# Mutating a minibinder against a bacterial protein-tyrosine-phosphatase

The starting design is a 72-residue minibinder that lays two helices and their connecting loop against a bacterial protein-tyrosine-phosphatase, mostly over the enzyme's surface loops.

Target: MFDFFKKKKNDATLFYHTDVHCHILPGVDHGSASVSDSLEMLRAELDMGVNRVILTSHTTAETFENTPETLSAAFTLLKQAVADAGLDIELHLSSEYRIDEYWNKLYAAGRVLPMPGNYILLENSFTQELIEIDQLLFDLQCKGFHPILAHPERYHYYYDRRERYGRLHANGVSFQLNILSLAGYFGSGAREIALWLIKNNLVDMLGSDMHNLQHAEIIKDYIASRDWKKISSKIQGRIVNDMVR

Starting binder: GLTEEQIEALLDLLWRMGAALHIADRAAIEAGIAKSATDAESPYARASQKLTRIKDEMVERLQDAGYEVRRQ

The predicted pose of the binder on its target:
């Protein structure tokens, strides 16, 4: 009886098969600490029905000053480990770029790693809207990039200015919502905004934003819930994770 | 720990600091001191981003301690 219920809880899968936001690359940010941790998180992705992962470790001034070279070195180690473990999962290398002075330096030097299709995952401050955000995103698009704004539901400065979400989206910015926000992991405020974004057809992509196995277990539990079944039925025709190629 | 009233007062100061920083960023860009708030060559812009990262950390620490953080 008890074991039967546990197995049934672990069988839920996502309706899409590409994760576009995760911190699984080993040893380059506060996500995965080792190849062993990375393999466990990739097994969790497979359990949820994800077989294509775009690795988006942090690149952030002062904290995680990654380069194409540091990220590529870790990626080479992970690809070998995946092959050795026989995991049937496709890996792509990119980054989650905090829009700060380090990003500005890397971008000016042509040293950014876009996703397939020229998508770039960008993270803003949670508390301070960047004064040049509209111009920056416009300039990126003029250069042929497709900006994805990470977890817009977590940006506190938009909570009393929700029309800004519509503006950004209408100007060509893709929105990537965190499943963890829907699960309530980032608090009731972020969940309220996440539901509002869904209601207003402003969500283009979902992401795990997983840093560890605890995040993976929260997501696994959540996607088995009735709440998720209702939400997924509303959005599955709009979500374009699998089109990031 | 801190009371709800004390937390609300701290958050009010944090948001007012953000409003002041926005004004300062605009003034610095209009004066040509920085090309943008992320201008890596501007000591002003680097300081502005450092303050922003500190503000983000303050909010994250409050959330980790179990406090609800909402902007009014």
């Amino acid at each position: 009886m008890f074991d039967f219920f546990k197995k049934k809880k672990n069988d839920a899968t996502l309706f899409y098969h590409t994760d576009v936001h995760c911190h699984i690359l080993p040893g380059v940010d506060h996500g995965s600490a080792s190849v062993s941790d990375s393999l466990e998180m990739l097994r969790a992705e497979l359990d949820m029905g994800v077989n294509r992962v775009i690795l988006t470790s942090h690149t952030t001034a002062e904290t995680f000053e990654n380069t194409p070279e540091t990220l590529s070195a870790a990626f080479t180690l992970l690809k070998q480990a995946v092959a050795d473990a026989g995991l049937d999962i496709e890996l792509h290398l990119s980054s989650e770029y905090r829009i700060d002075e380090y990003w500005n330096k890397l971008y000016a030097a042509g040293r950014v790693l876009p996703m397939p299709g020229n998508y770039i995952l960008l993270e803003n401050s949670f508390t301070q809207e960047l004064i040049e955000i509209d111009q920056l995103l416009f300039d990126l698009q003029c250069k042929g990039f497709h900006p994805i704004l990470a977890h817009p539901e977590r940006y506190h400065y938009y909570y009393d200015r929700r029309e800004r979400y519509g503006r950004l989206h209408a100007n060509g910015v893709s929105f990537q919502l965190n499943i963890l926000s829907l699960a309530g992991y980032f608090g009731s405020g972020a969940r309220e905004i996440a539901l509002w974004l869904i209601k207003n057809n402003l969500v283009d992509m979902l992401g795990s934003d997983m840093h560890n196995l605890q995040h993976a277990e929260i997501i696994k539990d959540y996607i088995a819930s009735r709440d998720w079944k209702k939400i997924s039925s509303k959005i599955q025709g709009r979500i374009v994770n699998d089109m990031v190629r | 720990g801190l009371t709800e009233e004390q937390i609300e007062a701290l958050l009010d100061l944090l948001w007012r600091m953000g409003a002041a920083l926005h004004i300062a960023d605009r003034a610095a860009i209009e004066a040509g001191i920085a090309k943008s708030a992320t201008d890596a060559e501007s000591p002003y812009a680097r300081a502005s981003q450092k303050l922003t990262r500190i503000k983000d950390e303050m909010v994250e620490r409050l959330q980790d301690a179990g406090y609800e953080v909402r902007r009014q």

The binder's first helix rests on target Thr127, Gln128, Ile131 and His156, and its loop hydrogen-bonds to target Glu132. Its second helix forms salt bridges with target Glu62, Arg98, Asp100 and Glu101. All structures and binding effects here are computed, so experiments might show something different.

## Trial 1

Q: What do Asp25Asn in the first helix and Arg71Gln in the second do?

A: Predicted binding is reduced. Asn25 rests on target Ile131, where Asp25 had no steady partner, and Gln71 touches target His156 as arginine did. These contacts do not explain the decline, and the starting design stays.

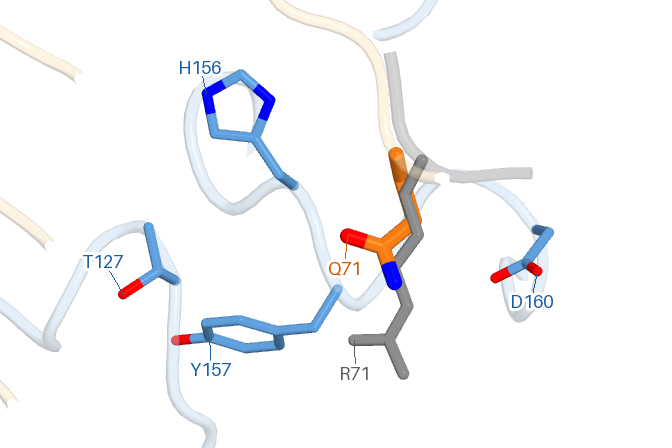
Arg71Gln near target Thr127, His156, Tyr157 and Asp160, with the old side chain gray, the new one orange and target residues blue. Each close-up shows one of several predicted models, with close polar atoms joined by dashes; some don't hold up in repeat predictions, and the text doesn't count them.

## Trial 2

Q: How does the binder fare with Arg26Pro and Asp56Pro, one in each helix?

A: Computed binding goes down sharply, and the variant cannot be placed reliably. Arg26 lay against target Ile131, while Asp56 paired with target Arg98 and hydrogen-bonded to target Ser125, Phe126 and Thr127. Proline cannot replace that polar network and may also distort both helices.

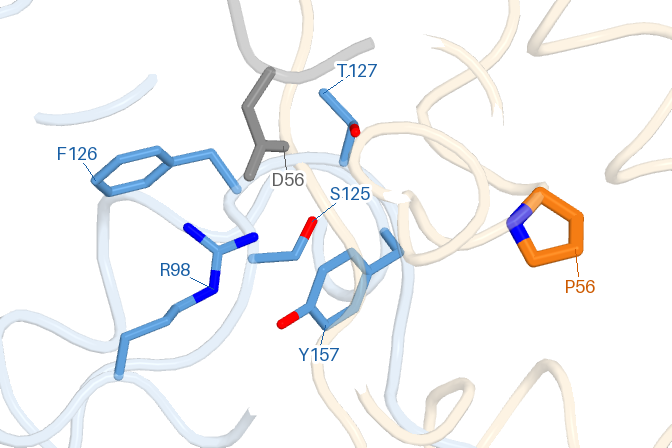
Asp56Pro, overlaid on the earlier pose, with target Arg98, Ser125, Phe126 and Thr127.

## Trial 3

Q: What follows from Arg26Asn in the first helix and Ala40Leu in the loop?

A: Predicted affinity is much lower. The shorter Asn26 only grazes target Ile131. Leu40 keeps target Glu101 and adds target Lys105, but the binder's Gly18, Thr38 and Arg46 lose contacts. Either reduced cover of Ile131 or a displaced loop could be responsible.

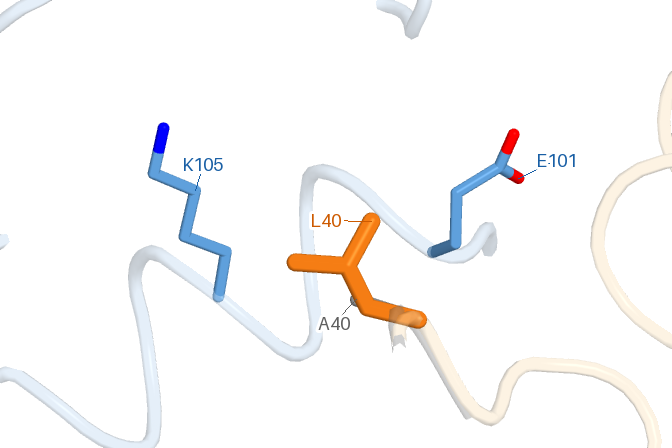
Ala40Leu with target Glu101 and Lys105.

## Trial 4

Q: What happens when Ile29Phe, in the first helix, accompanies Arg71Gln?

A: The pair is predicted to be harmful. Phe29 sits more fully on target Ile131 and Gln71 keeps target His156, but binder Leu21 loses its packing on target Gln128. Both variants carrying Arg71Gln decline, which suggests, without proving, that the arginine's charge or length matters.

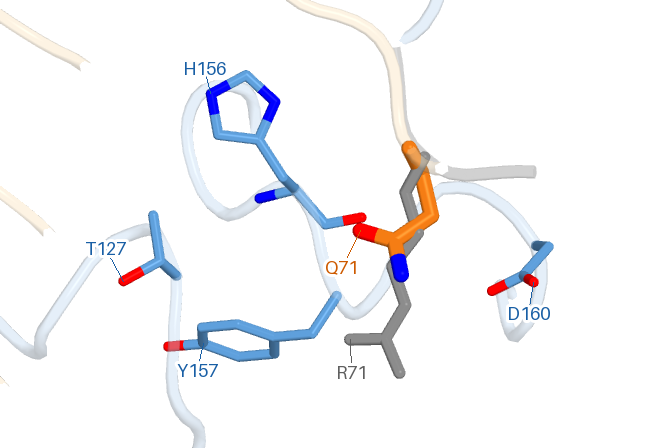
Arg71Gln with target Thr127, His156, Tyr157 and Asp160.

## Trial 5

Q: What is the effect of Asp56Asn and Glu68Asn in the second helix?

A: Predicted binding is greatly reduced, with no dependable pose. Asparagine resembles Asp56 in shape but lacks the charge to pair with target Arg98. That is a plausible cause, although Glu68, which hydrogen-bonded to target Ser188, changes too.

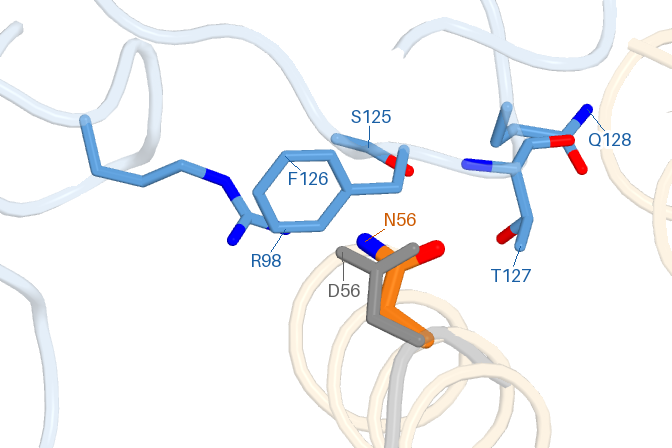
Asp56Asn, overlaid on the earlier pose, with target Arg98, Ser125, Phe126, Thr127 and Gln128.

## Trial 6

Q: What do Gly18Tyr in the first helix and Lys50Tyr in the second bring?

A: Computed binding goes down steeply, and the binder's placement becomes uncertain. Gly18 came close enough for its backbone to hydrogen-bond to target Gln128, so a ring may crowd this spot. Tyr50 also cannot replace the lysine's salt bridge with target Glu62.

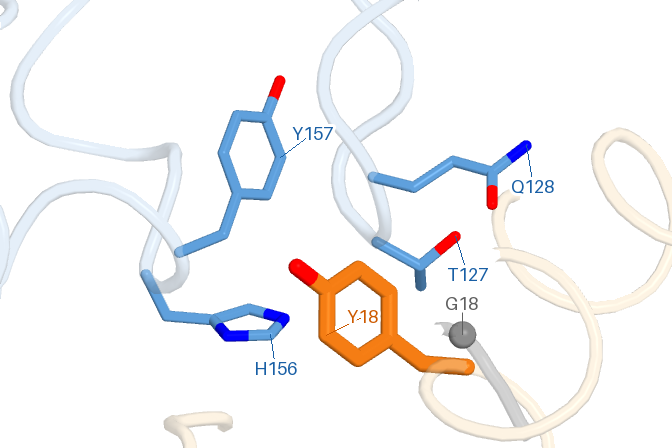
Gly18Tyr with target Thr127, Gln128, His156 and Tyr157.

## Trial 7

Q: How do Ala40Lys in the loop and Val59Ala in the second helix fare?

A: They are predicted to be very harmful, leaving no reliable pose. Ala40 touched target Glu101, which might seem a good partner for lysine. However, the longer chain may not fit, or trimming Val59 may remove useful packing on target Thr127.

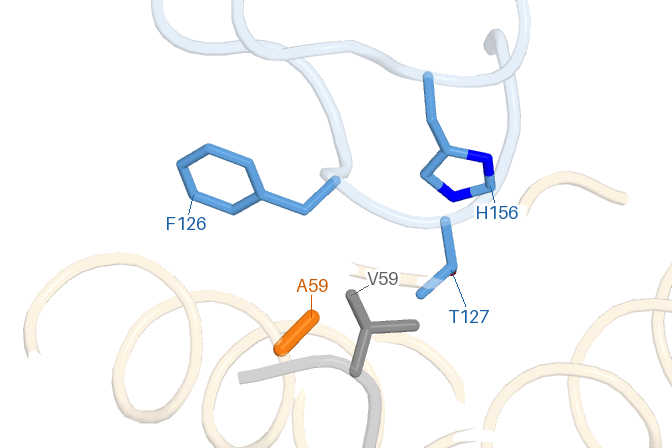
Val59Ala with target Phe126, Thr127 and His156.

## Trial 8

Q: What comes of Asp25Glu in the first helix and Arg70Met in the second?

A: Predicted affinity is far lower, and the model finds no convincing placement. Asp25 had no steady partner and Arg70 only brushed target Gly189, so the old contacts leave this unexplained.

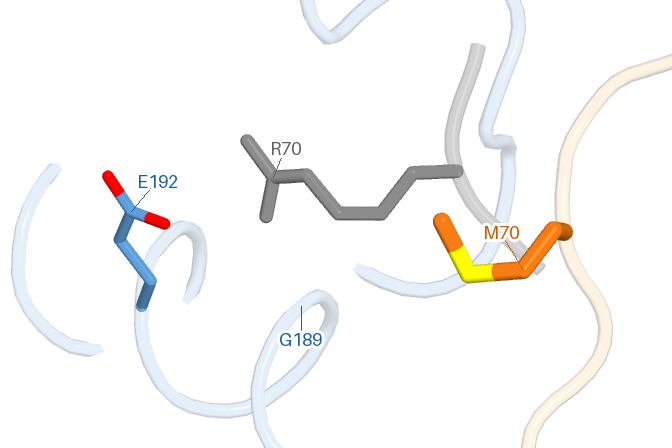
Arg70Met with target Gly189 and Glu192.

## Trial 9

Q: How does the second helix respond to Asp56Thr and Glu68Tyr?

A: Computed binding goes down heavily, with no trustworthy pose. Threonine can hydrogen-bond but cannot form a salt bridge with target Arg98. The missing charge is again a suspect, as is replacing Glu68 beside target Ser188.

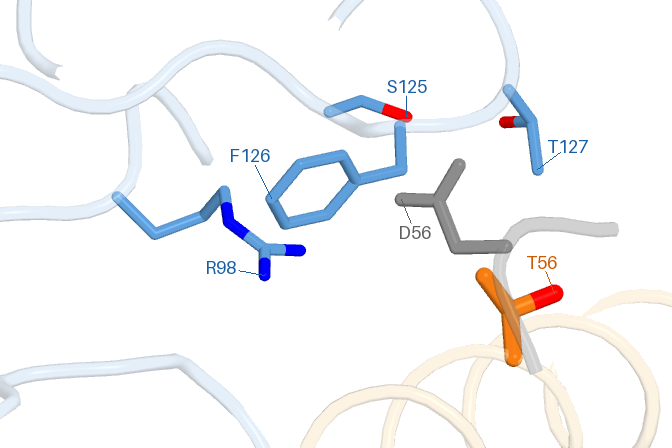
Asp56Thr with target Arg98, Ser125, Phe126 and Thr127.

## Trial 10

Q: What do Gly18His and His22Phe do in the first helix?

A: Predicted binding is strongly reduced. His18 hydrogen-bonds to target Gln128 and the Thr127 backbone, and Phe22 keeps the packing on target Ile131. However, binder Lys55 no longer packs on target Gln128, nor binder Arg53 on target Glu62. Bulk at position 18 may shift the fit, though Phe22 could also contribute.

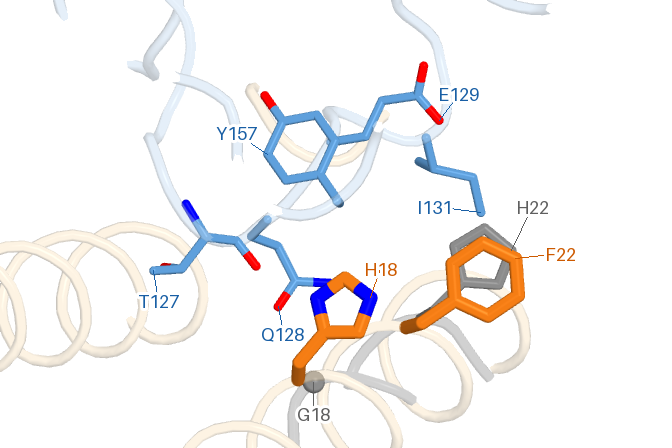
Gly18His and His22Phe with target Thr127, Gln128, Glu129, Ile131 and Tyr157.

## Trial 11

Q: What results from Asp25Asn and Ile29Asp, a turn apart in the first helix?

A: Predicted affinity is much lower, and the pose is unresolved. Asp25 had no steady contact, while Ile29 lightly touched target Ile131. A charge beside that hydrophobic side chain may be costly, but Asp25Asn is not tested alone.

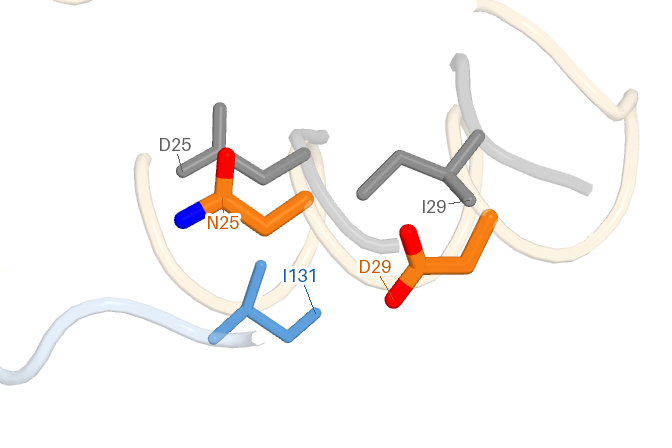
Asp25Asn and Ile29Asp, overlaid on the earlier pose, with target Ile131.

## Trial 12

Q: What about Leu21Val in the first helix with Ala37Arg in the loop?

A: The combination is predicted to be very harmful. Arg37 keeps the backbone hydrogen bond to target Glu132 and adds packing on target Leu130 and Ile131. The shorter Val21 hardly reaches target Gln128, which also loses contact with binder Gly18 and Thr52. Loosening around Gln128 may outweigh the gains.

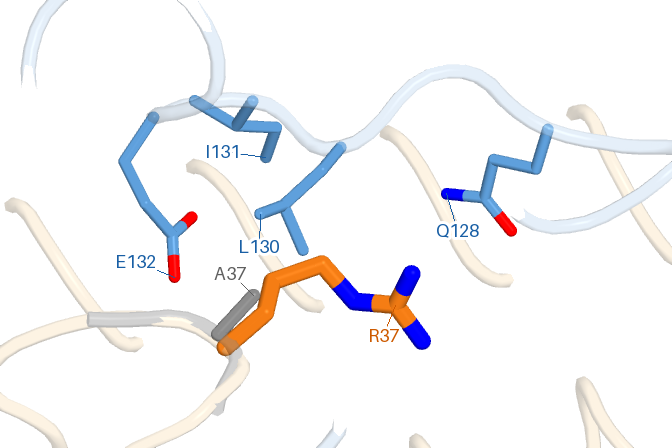
Ala37Arg with target Gln128, Leu130, Ile131 and Glu132.

## Trial 13

Q: What is the effect of Arg61Glu and Arg70Asp in the second helix?

A: Predicted binding is improved, and this becomes the best design so far. Neither new side chain has a steady target contact, and the old ones had almost none, so the effect is presumably indirect. Binder His22 gains target Gln128 and the Glu129 backbone, and binder Ile29 settles onto target Ile131. The binder's Gly18 and Thr38 give up some contacts.

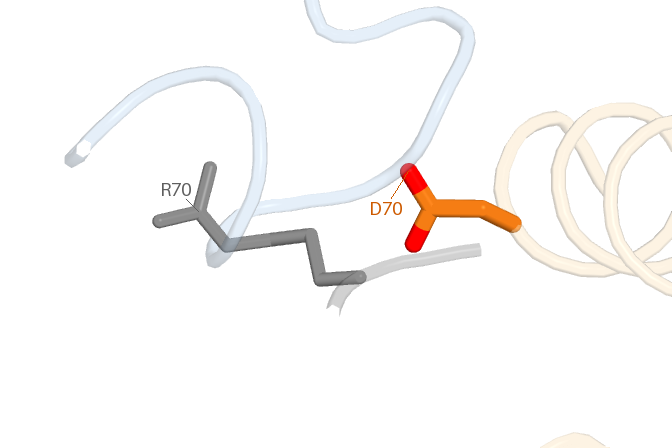
Arg70Asp, with the old binder overlaid on the new pose and no target residue near enough to draw.

## Trial 14

Q: With Glu61 and Asp70 in place, what do Trp15Tyr in the first helix and Ala40Glu in the loop do?

A: Computed binding goes down markedly, so neither is kept. Tyr15 still touches target Thr127 and His156, but binder Val59 and Gln63 lose target Phe126 and Phe186, respectively. The smaller ring may support this patch less well. Glu40 also presses against target Glu101, where like charges could repel.

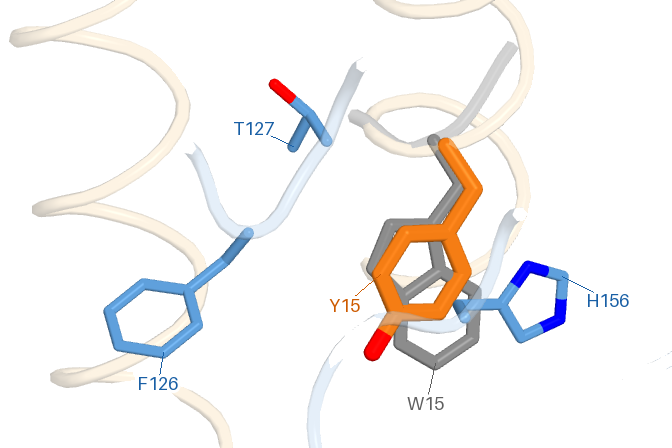
Trp15Tyr with target Phe126, Thr127 and His156.

## Trial 15

Q: What follows from Lys55Met and Asp70Arg in the second helix?

A: Predicted affinity is higher, making this the best design so far. Met55 packs on target Thr127 as lysine did, without bringing a charge into the interface. Unlike Asp70, the restored Arg70 reaches the target, hydrogen-bonding to the backbone of its Gly184 and Tyr185. Either mutation could account for the gain.

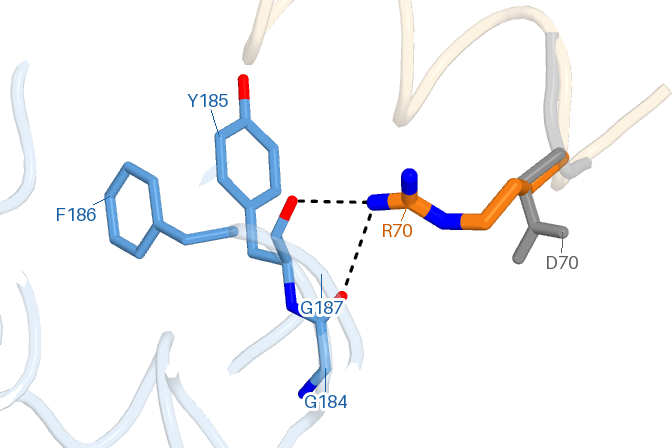
Asp70Arg with target Gly184, Tyr185, Phe186 and Gly187.

## Trial 16

Q: With Met55 and Glu61 carried forward, how do Asp56Tyr and Arg70Asn fare in the second helix?

A: Predicted binding is severely reduced, no reliable pose emerges, and both mutations are dropped. Tyrosine puts an uncharged ring where Asp56 paired with target Arg98. Asn70 is probably too short for the arginine's bonds to the target backbone.

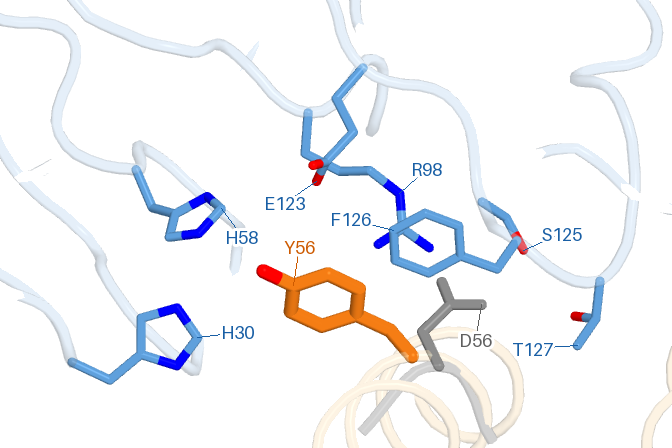
Asp56Tyr, overlaid on the earlier pose, with target His30, Arg98, Ser125, Phe126 and Thr127.

## The resulting design

The overall best comes from trial 15 and differs from the start only by Lys55Met and Arg61Glu. Its predicted affinity is far higher, and its interface is modelled with confidence.

Final binder: GLTEEQIEALLDLLWRMGAALHIADRAAIEAGIAKSATDAESPYARASQKLTRIMDEMVEELQDAGYEVRRQ

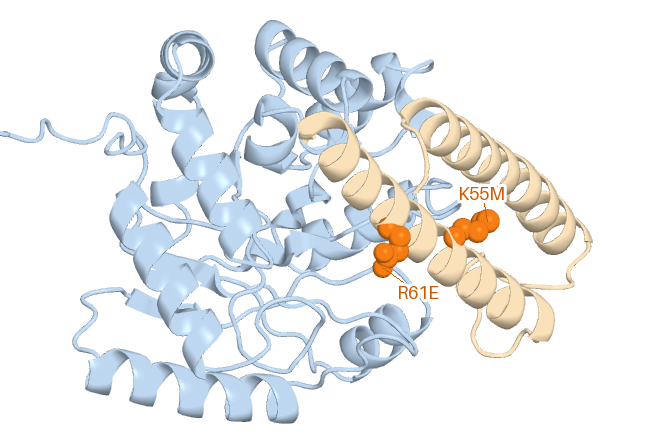
The final complex, with the target pale blue, the binder pale orange and the changed side chains as orange spheres.

## What this target wants

Because mutations come in pairs, single-position preferences are inferences. The predictions most consistently favor aspartate at binder position 56, facing target Arg98, Ser125 and Phe126. Around it, they favor the large ring of Trp15 and the nonpolar Met55 and Val59 over target Phe126 and Thr127.

On one flank, the favored design sets positive Lys50 and Arg53 against the target's acidic patch of Glu62, Asp100 and Glu101. Its Ser36, Ala37 and Thr38 hydrogen-bond to target Glu132, while its His22, Arg26 and Ile29 cover target Ile131. On the other flank, its polar Gln63, Asp64 and Glu68 bond to target Arg154, Tyr185 and Gln214, respectively, and its Tyr67 packs on target Tyr185 and Ile218. Its long Arg70 reaches the target backbone, though a variant with aspartate there also improves in the predictions. Its Glu61 makes no direct contact.

The predictions disfavor replacing binder Asp56, putting proline in the helices, enlarging Gly18 or Ala40, shortening Leu21, Arg26 or Arg71, and placing an acid at position 29. An added contact does not by itself mean better predicted binding.